# Tuning an antibody Fv against a Microbulbifer DUF3301 protein

The target is a DUF3301 domain-containing protein from Microbulbifer: MYYSLGDLIWIFLLALPAWYFWAGMAAKDRVRKIVKDHCMKTGVQLLDDTVMLDRTRIKRDRHGQLRIQRRYEFEFTSTGERRYEGFAVLHGQRITQIQLSPFHLD

The starting Fv, with heavy (HC) and light (LC) chains each numbered sequentially: VH: QVQLVQSGAEVKKPGASVKVSCKASGYSFLFNYLNWMRQAPGQGLEWMGWILPSEGDTTYADKFQGRVTFTLDTSISTAYMELSRLRSDDTAVYYCARTGELKYEDIIDKWGQGTLVTVSS VL: DVVMTQSPLSLPVTLGQPASISCRSSQSLVDIDGTNQLHWYLQKPGQSPQLLIYLVSNRDWGVPDRFSGSGSGTDFTLKISRVEAEDVGVYYCMQDLQLPLTFGQGTKLEIK

Predicted structure:
């Protein structure tokens, strides 16, 4: 059985989207865990199923290297009666920003 | 409301060290870069470096490498900048500033009030 | 390092007249995604700097619409359509495309 150069190119082109999707799922899981911990320490509860990828970009990190930047939106609650919005930014493997909108604890 | 409150003015002799504090409130201190800048009297702004508090990860501008140290006390949401071996040309107002997010970009959007450090013999 | 050069360094302006400040970078400020990483700050007398315009043309919250920014690549301009007394201060451009972060020399706007 012979594999042409064209066959190898097609396999590579299919593998790149699969890798991108898998890496995105791993990043979402990491973000969810860290955001959940941060919310708990802040005295609020993350609504687990609300973590959604909002934006993906290729940006340079502090060393000039290209990294995938992912921005996730999520919702949280302080008393269970009202939902509040927040976001987290993942730059490569590092979370560089988490923001919670103003909320009430009572 | 995001607020950065710095320690008061200091007078130092050449060769000494100074430690400026910056207490943060109103945002997630651990997960936002904190920048340090300085401004000599009548001069422009100069970036000294930044720290990401969650990881303690620091970057210093080459001009200050070896003389400046950024440290943290995360229990009180406070950052410190220590500059050693002070010279008269280190006389300046020192600022902390946080990097926030505007329109999906990381942008310095809030500044502390500044701390005057005077180095004189 | 990216060198930021502002022009003019001193800008006396009559109240109600337009003002224009130029900022030139030694390298392109366009990131890989096409965004220009250029921001404008205002330092009013006796105050710390405050964000005015981000990403060339976006006004920060509370910034009057008489302020506008334009430009791309290496050449950028901040314009004030009608200067008011509260606009007095030193204007800085700043790039955050690459470290170290660098500021222009500043443009001192004064009422004449």
């Amino acid at each position: 059985m012979y594999y042409s150069l064209g066959d190898l190119i097609w396999i590579f082109l299919l593998a790149l989207p699969a890798w991108y999707f898998w890496a995105g799922m791993a990043a979402k899981d990491r973000v969810r865990k860290i955001v959940k911990d941060h919310c708990m320490k802040t005295g609020v509860q993350l609504l687990d199923d609300t973590v959604m990828l909002d934006r993906t970009r290729i940006k340079r990190d502090r060393h000039g290297q290209l990294r995938i930047q992912r921005r996730y939106e999520f919702e949280f609650t302080s008393t269970g009666e009202r939902r509040y919005e927040g976001f987290a930014v993942l730059h490569g493997q590092r979370i560089t920003q988490i923001q919670l909108s103003p909320f009430h604890l009572d | 409301q995001v607020q950065l409150v710095q320690s008061g003015a200091e007078v130092k002799k050449p060769g000494a060290s100074v430690k400026v504090s910056c207490k943060a409130s109103g945002y997630s201190f651990l997960f936002n870069y904190l920048n340090w800048m300085r401004q000599a009297p009548g001069q422009g702004l100069e970036w000294m470096g930044w720290i990401l508090p969650s990881e303690g990860d620091t970057t210093y501008a080459d001009k200050f490498q070896g003389r400046v140290t950024f440290t943290l006390d995360t229990s009180i949401s406070t950052a410190y900048m220590e500059l050693s071996r002070l010279r008269s040309d280190d006389t300046a107002v020192y600022y902390c500033a946080r990097t926030g997010e505007l329109k999906y970009e990381d942008i310095i959007d809030k500044w502390g009030q500044g701390t005057l450090v005077t180095v004189s013999s | 390092d990216v060198v930021m050069t502002q022009s003019p360094l001193s800008l006396p302006v009559t109240l109600g007249q337009p003002a224009s400040i130029s900022c030139r970078s030694s390298q392109s400020l366009v990131d890989i995604d096409g965004t220009n990483q250029l921001h404008w700050y205002l330092q009013k007398p006796g105050q710390s700097p405050q964000l005015l315009i981000y990403l060339v043309s976006n006004r920060d919250w509370g910034v009057p619409d008489r302020f506008s920014g334009s430009g791309s690549g290496t050449d950028f301009t901040l314009k004030i359509s009608r200067v008011e007394a509260e606009d007095v201060g030193v204007y800085y451009c700043m790039q955050d495309l690459q470290l170290p972060l660098t500021f222009g020399q500043g443009t001192k706007l004064e009422i004449k």

Nothing here comes from a binding experiment; every structure and outcome is a prediction.

## Trial 1

Problem: What does HC S54F, in CDR-H2, do to the starting design?

Solution: It is predicted to bind worse and is dropped. The serine only grazes target I95, and with phenylalanine the complex cannot be modelled reliably. The ring may be too bulky here.

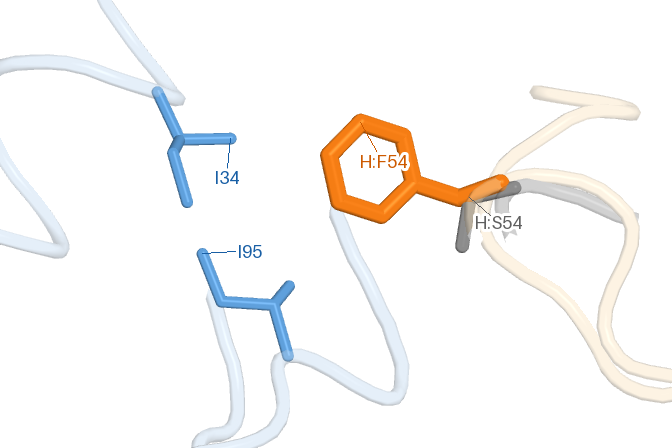
HC S54F near target I34 and I95, with the old side chain gray, the new one orange and target residues blue. The close-ups each come from a single predicted structure, whose polar contacts are dashed; the text follows the consensus of the predictions, so the two can differ.

## Trial 2

Problem: How does the starting design respond to HC T59A, also in CDR-H2?

Solution: This is a predicted gain, and the variant becomes the current lead. The threonine's hydrogen bond to target R62 disappears, as does HC D57's salt bridge to that arginine. However, HC W50 and HC D57 now reach target H63, which may outweigh those losses.

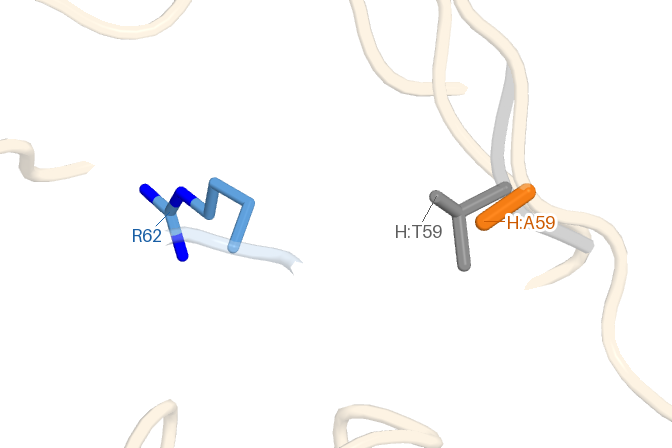
HC T59A beside target R62.

## Trial 3

Problem: What happens when HC F31S shrinks a CDR-H1 side chain?

Solution: A large predicted loss follows, so phenylalanine stays. It rests against target I34, H38, I95, Q97 and I98, whereas serine yields no dependable binding geometry. A small polar group probably cannot fill this largely hydrophobic site.

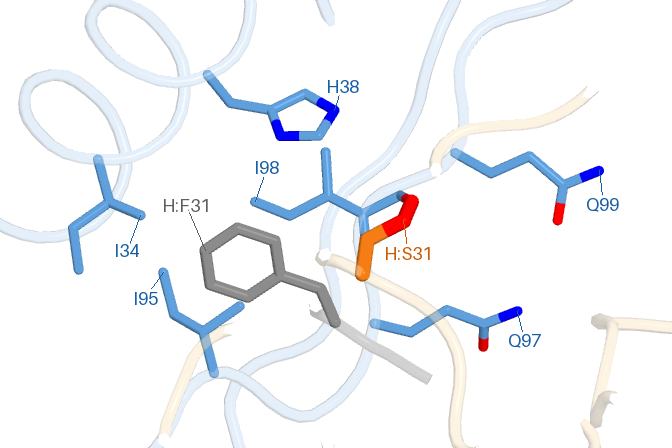
HC F31S among target I34, H38, I95, Q97, I98 and Q99.

## Trial 4

Problem: What comes of trading charge for a ring with HC E101Y, in CDR-H3?

Solution: The variant is predicted to bind better and becomes the current lead. Tyrosine gives up glutamate's salt bridge to target R71 but still touches R71 and F87, adding target V89 and Q97. Broader packing plausibly repays the lost charge pair.

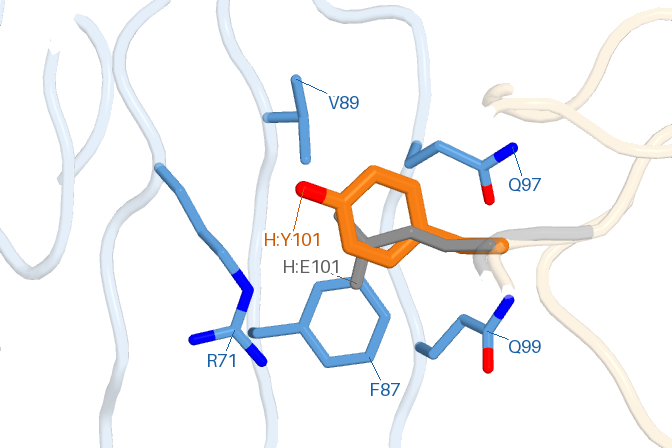
HC E101Y with target R71, F87, V89, Q97 and Q99.

## Trial 5

Problem: How do HC T99Q in CDR-H3 and LC I32F in CDR-L1 fare together?

Solution: Predicted binding is about the same, and neither is kept. HC Q99 preserves a backbone hydrogen bond to target Q97, while LC F32 reaches target I58 as well as L66. LC D33 loses its salt bridge to target K59, possibly offsetting the added contacts.

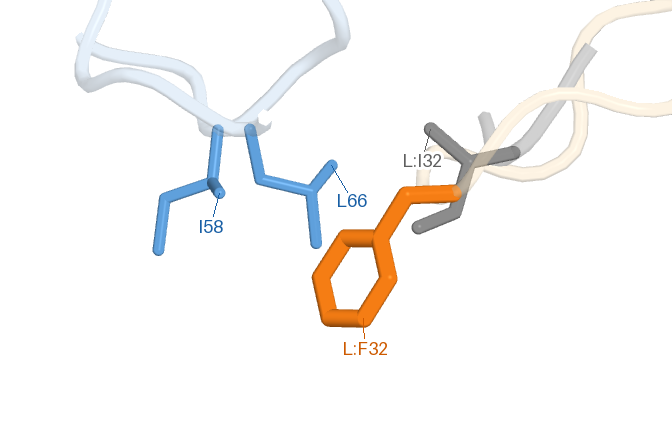
LC I32F beside target I58 and L66.

## Trial 6

Problem: What about HC W50F, in CDR-H2, with HC T99L?

Solution: The pair brings a predicted gain and joins the current lead. HC F50 lies against target R62 and H63, as tryptophan did. HC L99 keeps the backbone bond to target Q97 and adds contact with R62. Leucine can suit arginine's nonpolar stem, although neither mutation is isolated here.

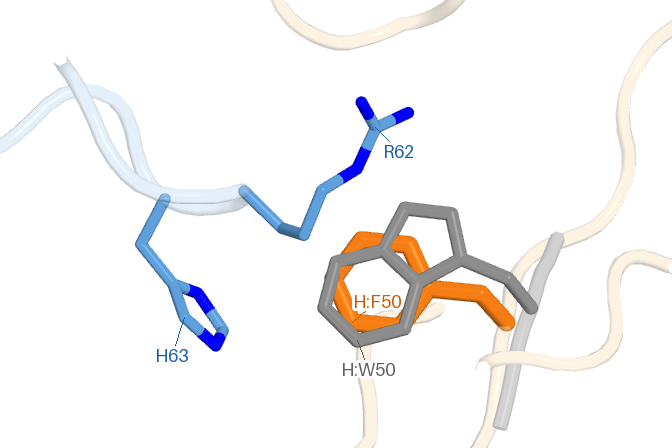
HC W50F against target R62 and H63.

## Trial 7

Problem: What does lengthening a CDR-L3 acid with LC D96E do?

Solution: Predicted binding holds level, so aspartate remains. Glutamate turns a marginal contact with target R62 into packing and a salt bridge. The contacts do not explain why this brings no benefit.

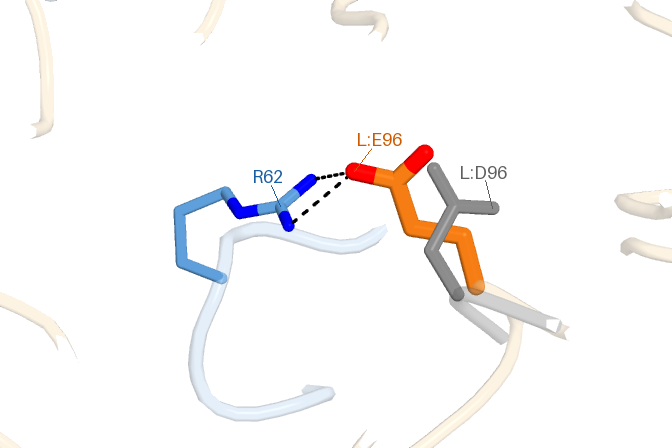
LC D96E near target R62.

## Trial 8

Problem: What follows when HC E55A removes a CDR-H2 charge?

Solution: Little changes in predicted binding, and the current lead stands. Alanine still touches target R94 but loses the salt bridge. That bridge seems dispensable, perhaps because HC D57 also pairs with this arginine.

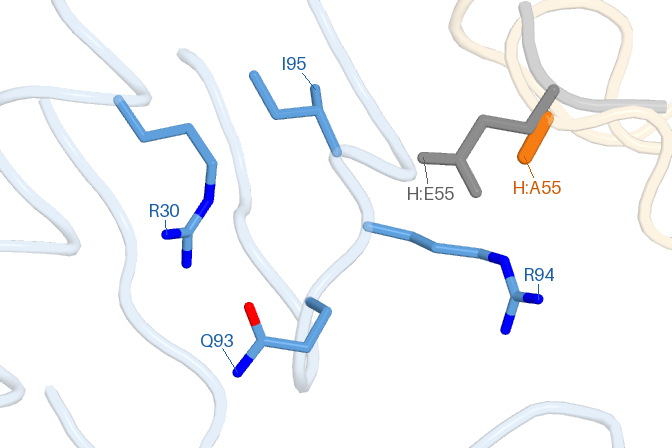
HC E55A with target R30, Q93, R94 and I95.

## Trial 9

Problem: How does HC Y33R, in CDR-H1, affect the design?

Solution: It is predicted to bind far worse and is discarded. Like tyrosine, arginine contacts target R62 and T96, but it puts positive charge beside R62. HC F50 and HC D57 also lose their hold on target H63. Charge repulsion is the likely cause.

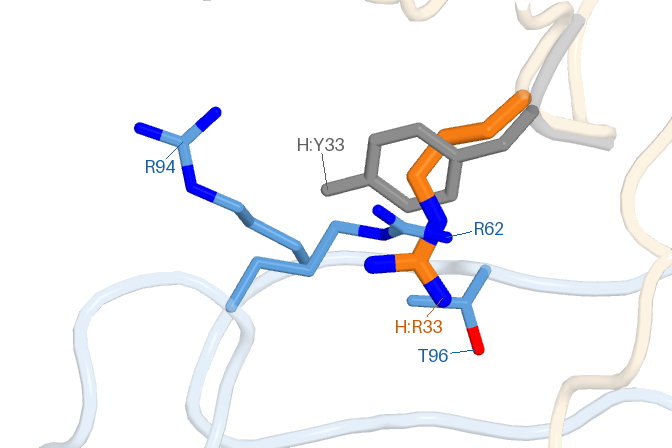
HC Y33R near target R62, R94 and T96.

## Trial 10

Problem: What is the effect of HC S28N, in CDR-H1?

Solution: The prediction is essentially unchanged, and serine stays. Asparagine keeps the hydrogen bonds to target H38 and the I98 backbone, though packing against I98 and some contacts elsewhere lapse. Either small polar residue appears adequate.

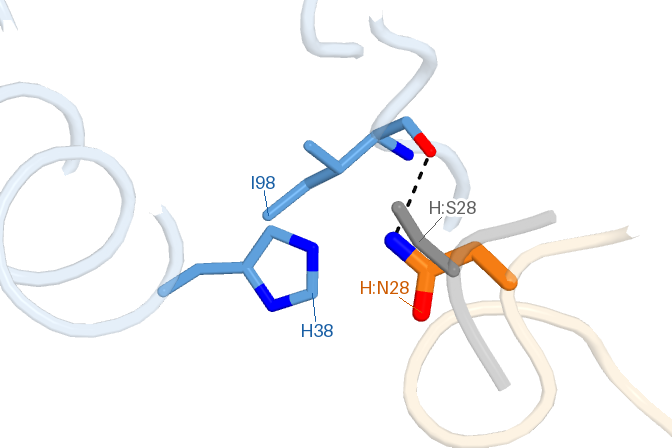
HC S28N beside target H38 and I98.

## Trial 11

Problem: What results from combining HC F31Y and HC L99V?

Solution: The pair is predicted to bind about equally well and is not adopted. Tyrosine reproduces phenylalanine's packing against target I34, H38, I95 and I98, suggesting that either ring fits. Valine loses leucine's contact with target R62 but retains the backbone bond to target Q97.

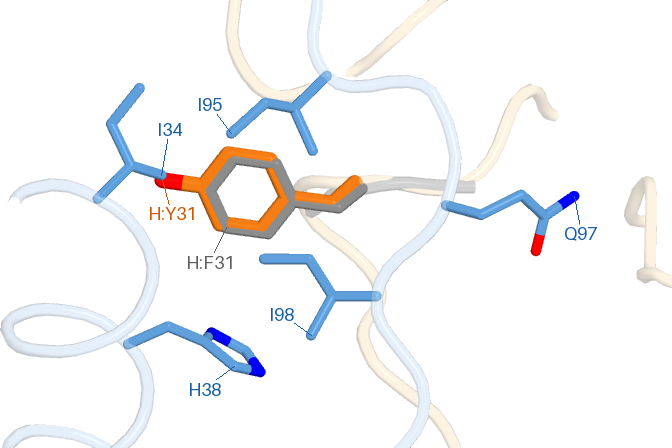
HC F31Y among target I34, H38, I95, Q97 and I98.

## Trial 12

Problem: How does the current lead respond to HC G100H in CDR-H3 with LC D31W in CDR-L1?

Solution: The predicted loss is large, and both are dropped. Beforehand, the HC G100 backbone bonds to target Q97, and LC D31 forms salt bridges with target K59 and R60. Afterwards, no trustworthy model emerges. Added bulk, lost charge or both could be responsible.

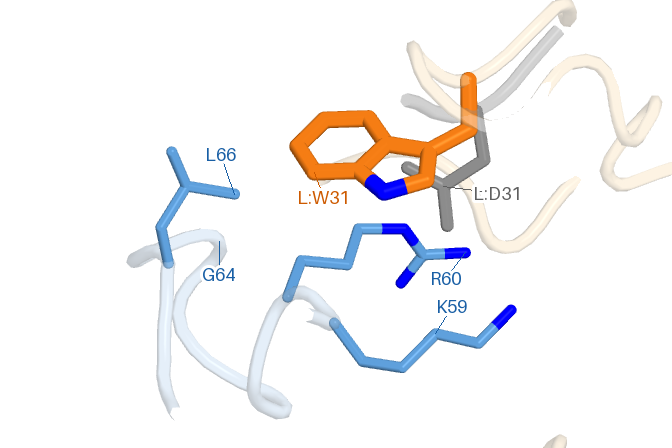
LC D31W near target K59, R60, G64 and L66.

## Trial 13

Problem: What if HC F31M accompanies the reversion HC F50W?

Solution: This variant is predicted to bind far worse, so both phenylalanines stay. HC F31 sits against the target's isoleucine cluster and HC F50 against target R62 and H63, but their replacements cannot be placed reliably. Earlier designs accommodate HC W50, which casts suspicion on methionine without isolating it.

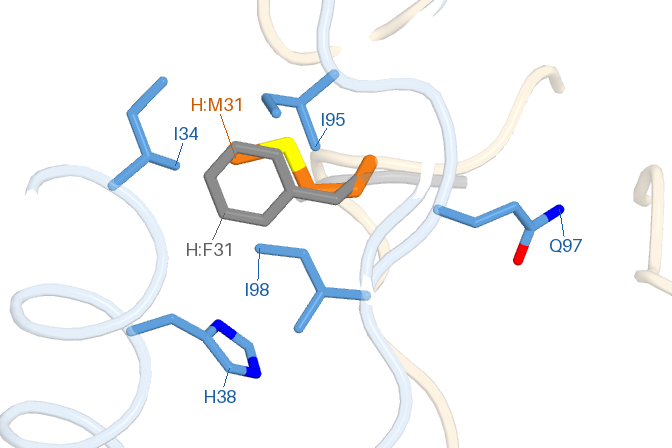
HC F31M among target I34, H38, I95, Q97 and I98.

## Trial 14

Problem: What do HC E55D and the CDR-L1 mutation LC T35I do together?

Solution: They give a predicted gain and enter the current lead. The shorter acid keeps both packing and the salt bridge with target R94. LC T35 only brushes target K59, and isoleucine makes no consistent contact. These contacts leave the gain unexplained.

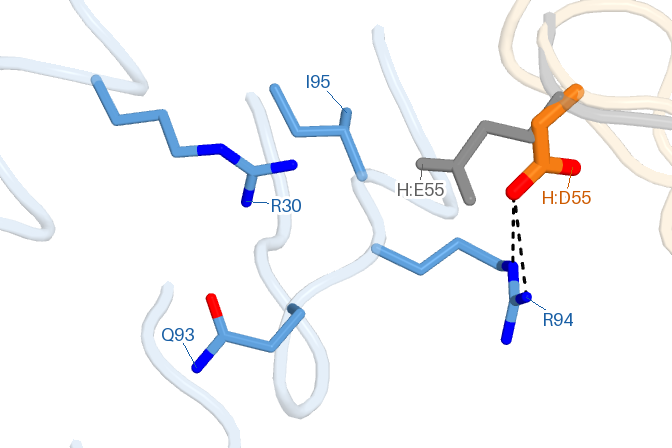
HC E55D with target R30, Q93, R94 and I95.

## Trial 15

Problem: How does HC Y33I fare alongside HC F50W?

Solution: Predicted binding is worse, and the pair is set aside. Isoleucine keeps tyrosine's contact with target T96 but not R62, while tryptophan bonds to the R62 backbone and leaves target H63. Target K59 loses its salt bridges to LC D31 and LC D33, gaining one to HC D106. This rearrangement may be less favorable overall.

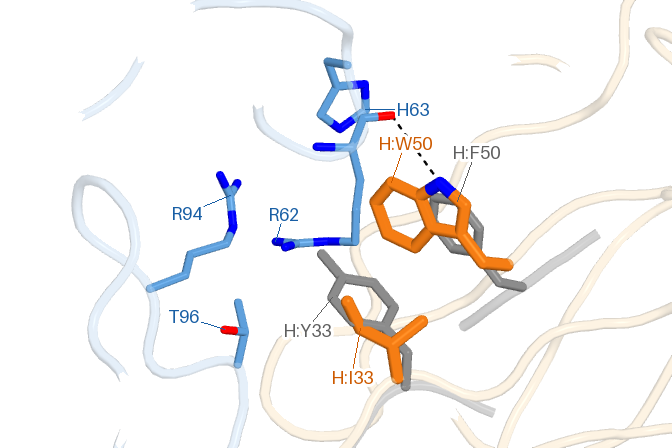
HC Y33I and HC F50W with target R62, H63, R94 and T96.

## Trial 16

Problem: What happens when HC Y101F removes a hydroxyl?

Solution: The mutation is predicted to be neutral, and tyrosine is retained. Phenylalanine loses the hydrogen bond and packing with target R71 but still covers target F87, V89 and Q97. The hydroxyl therefore looks optional.

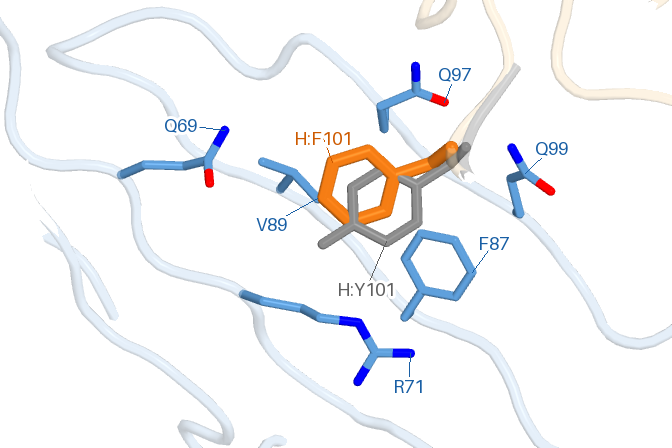
HC Y101F with target Q69, R71, F87, V89, Q97 and Q99.

## Trial 17

Problem: What comes of HC N32S, in CDR-H1, with HC G100N?

Solution: Predicted binding hardly moves, so neither is carried forward. Serine, like the asparagine it replaces, only skims the target. HC N100 exchanges glycine's backbone bond to target Q97 for a hydrogen bond to target Q99, possibly an even trade.

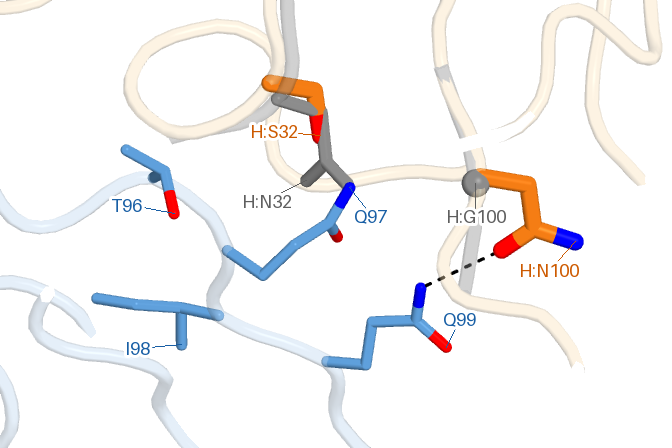
HC N32S and HC G100N along target T96, Q97, I98 and Q99.

## Trial 18

Problem: How does the smaller, polar side chain of HC Y101N perform?

Solution: It is predicted to bind about as well, and the current lead stands. Asparagine loses target R71 and V89 but still touches target F87 and Q97, hydrogen bonding to the latter. That bond may compensate, so a ring does not seem essential.

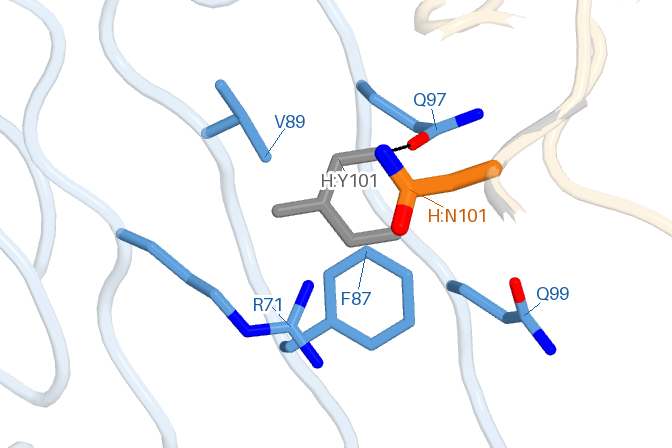
HC Y101N with target R71, F87, V89, Q97 and Q99.

## The final design

The best design comes from trial 14 and is predicted to bind far better than the start, with a confidently modelled interface. It carries HC W50F, HC E55D, HC T59A, HC T99L, HC E101Y and LC T35I.

Its sequence: VH: QVQLVQSGAEVKKPGASVKVSCKASGYSFLFNYLNWMRQAPGQGLEWMGFILPSDGDTAYADKFQGRVTFTLDTSISTAYMELSRLRSDDTAVYYCARLGYLKYEDIIDKWGQGTLVTVSS VL: DVVMTQSPLSLPVTLGQPASISCRSSQSLVDIDGINQLHWYLQKPGQSPQLLIYLVSNRDWGVPDRFSGSGSGTDFTLKISRVEAEDVGVYYCMQDLQLPLTFGQGTKLEIK

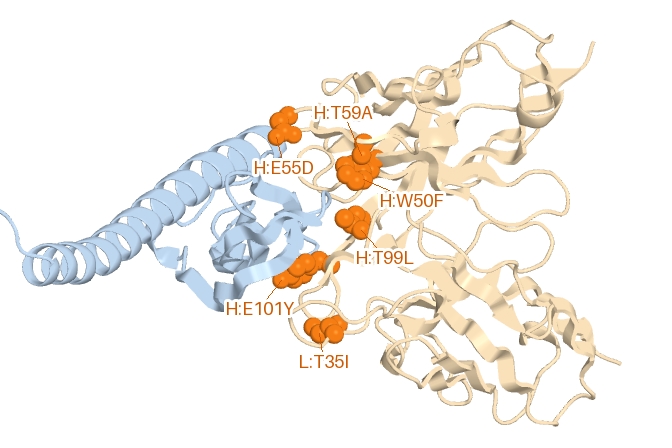
The final complex, with the target pale blue, the binder pale orange and side chains that differ from the start as orange spheres.

## What this target wants

The predictions favor an aromatic ring at HC 31 against target I34, H38, I95 and I98, with a small hydrogen-bonding residue at HC 28. Around target R62 and H63, they favor HC Y33, alanine over threonine at HC 59, and HC F50 together with HC L99. At HC 101, uncharged tyrosine, phenylalanine and asparagine serve about equally against target F87 and Q97, and tyrosine is preferred to glutamate.

Acids complement the basic surface in the models: HC D55 and HC D57 meet target R94, while HC E105, LC D31 and LC D33 meet target K59. HC D55 is favored in combination with LC I35, though adding or removing a single salt bridge need not change predicted binding.

The predictions argue against positive charge at HC 33, serine at HC 31 and phenylalanine at HC 54. They also disfavor HC G100H with LC D31W, and HC F50W with either HC F31M or HC Y33I.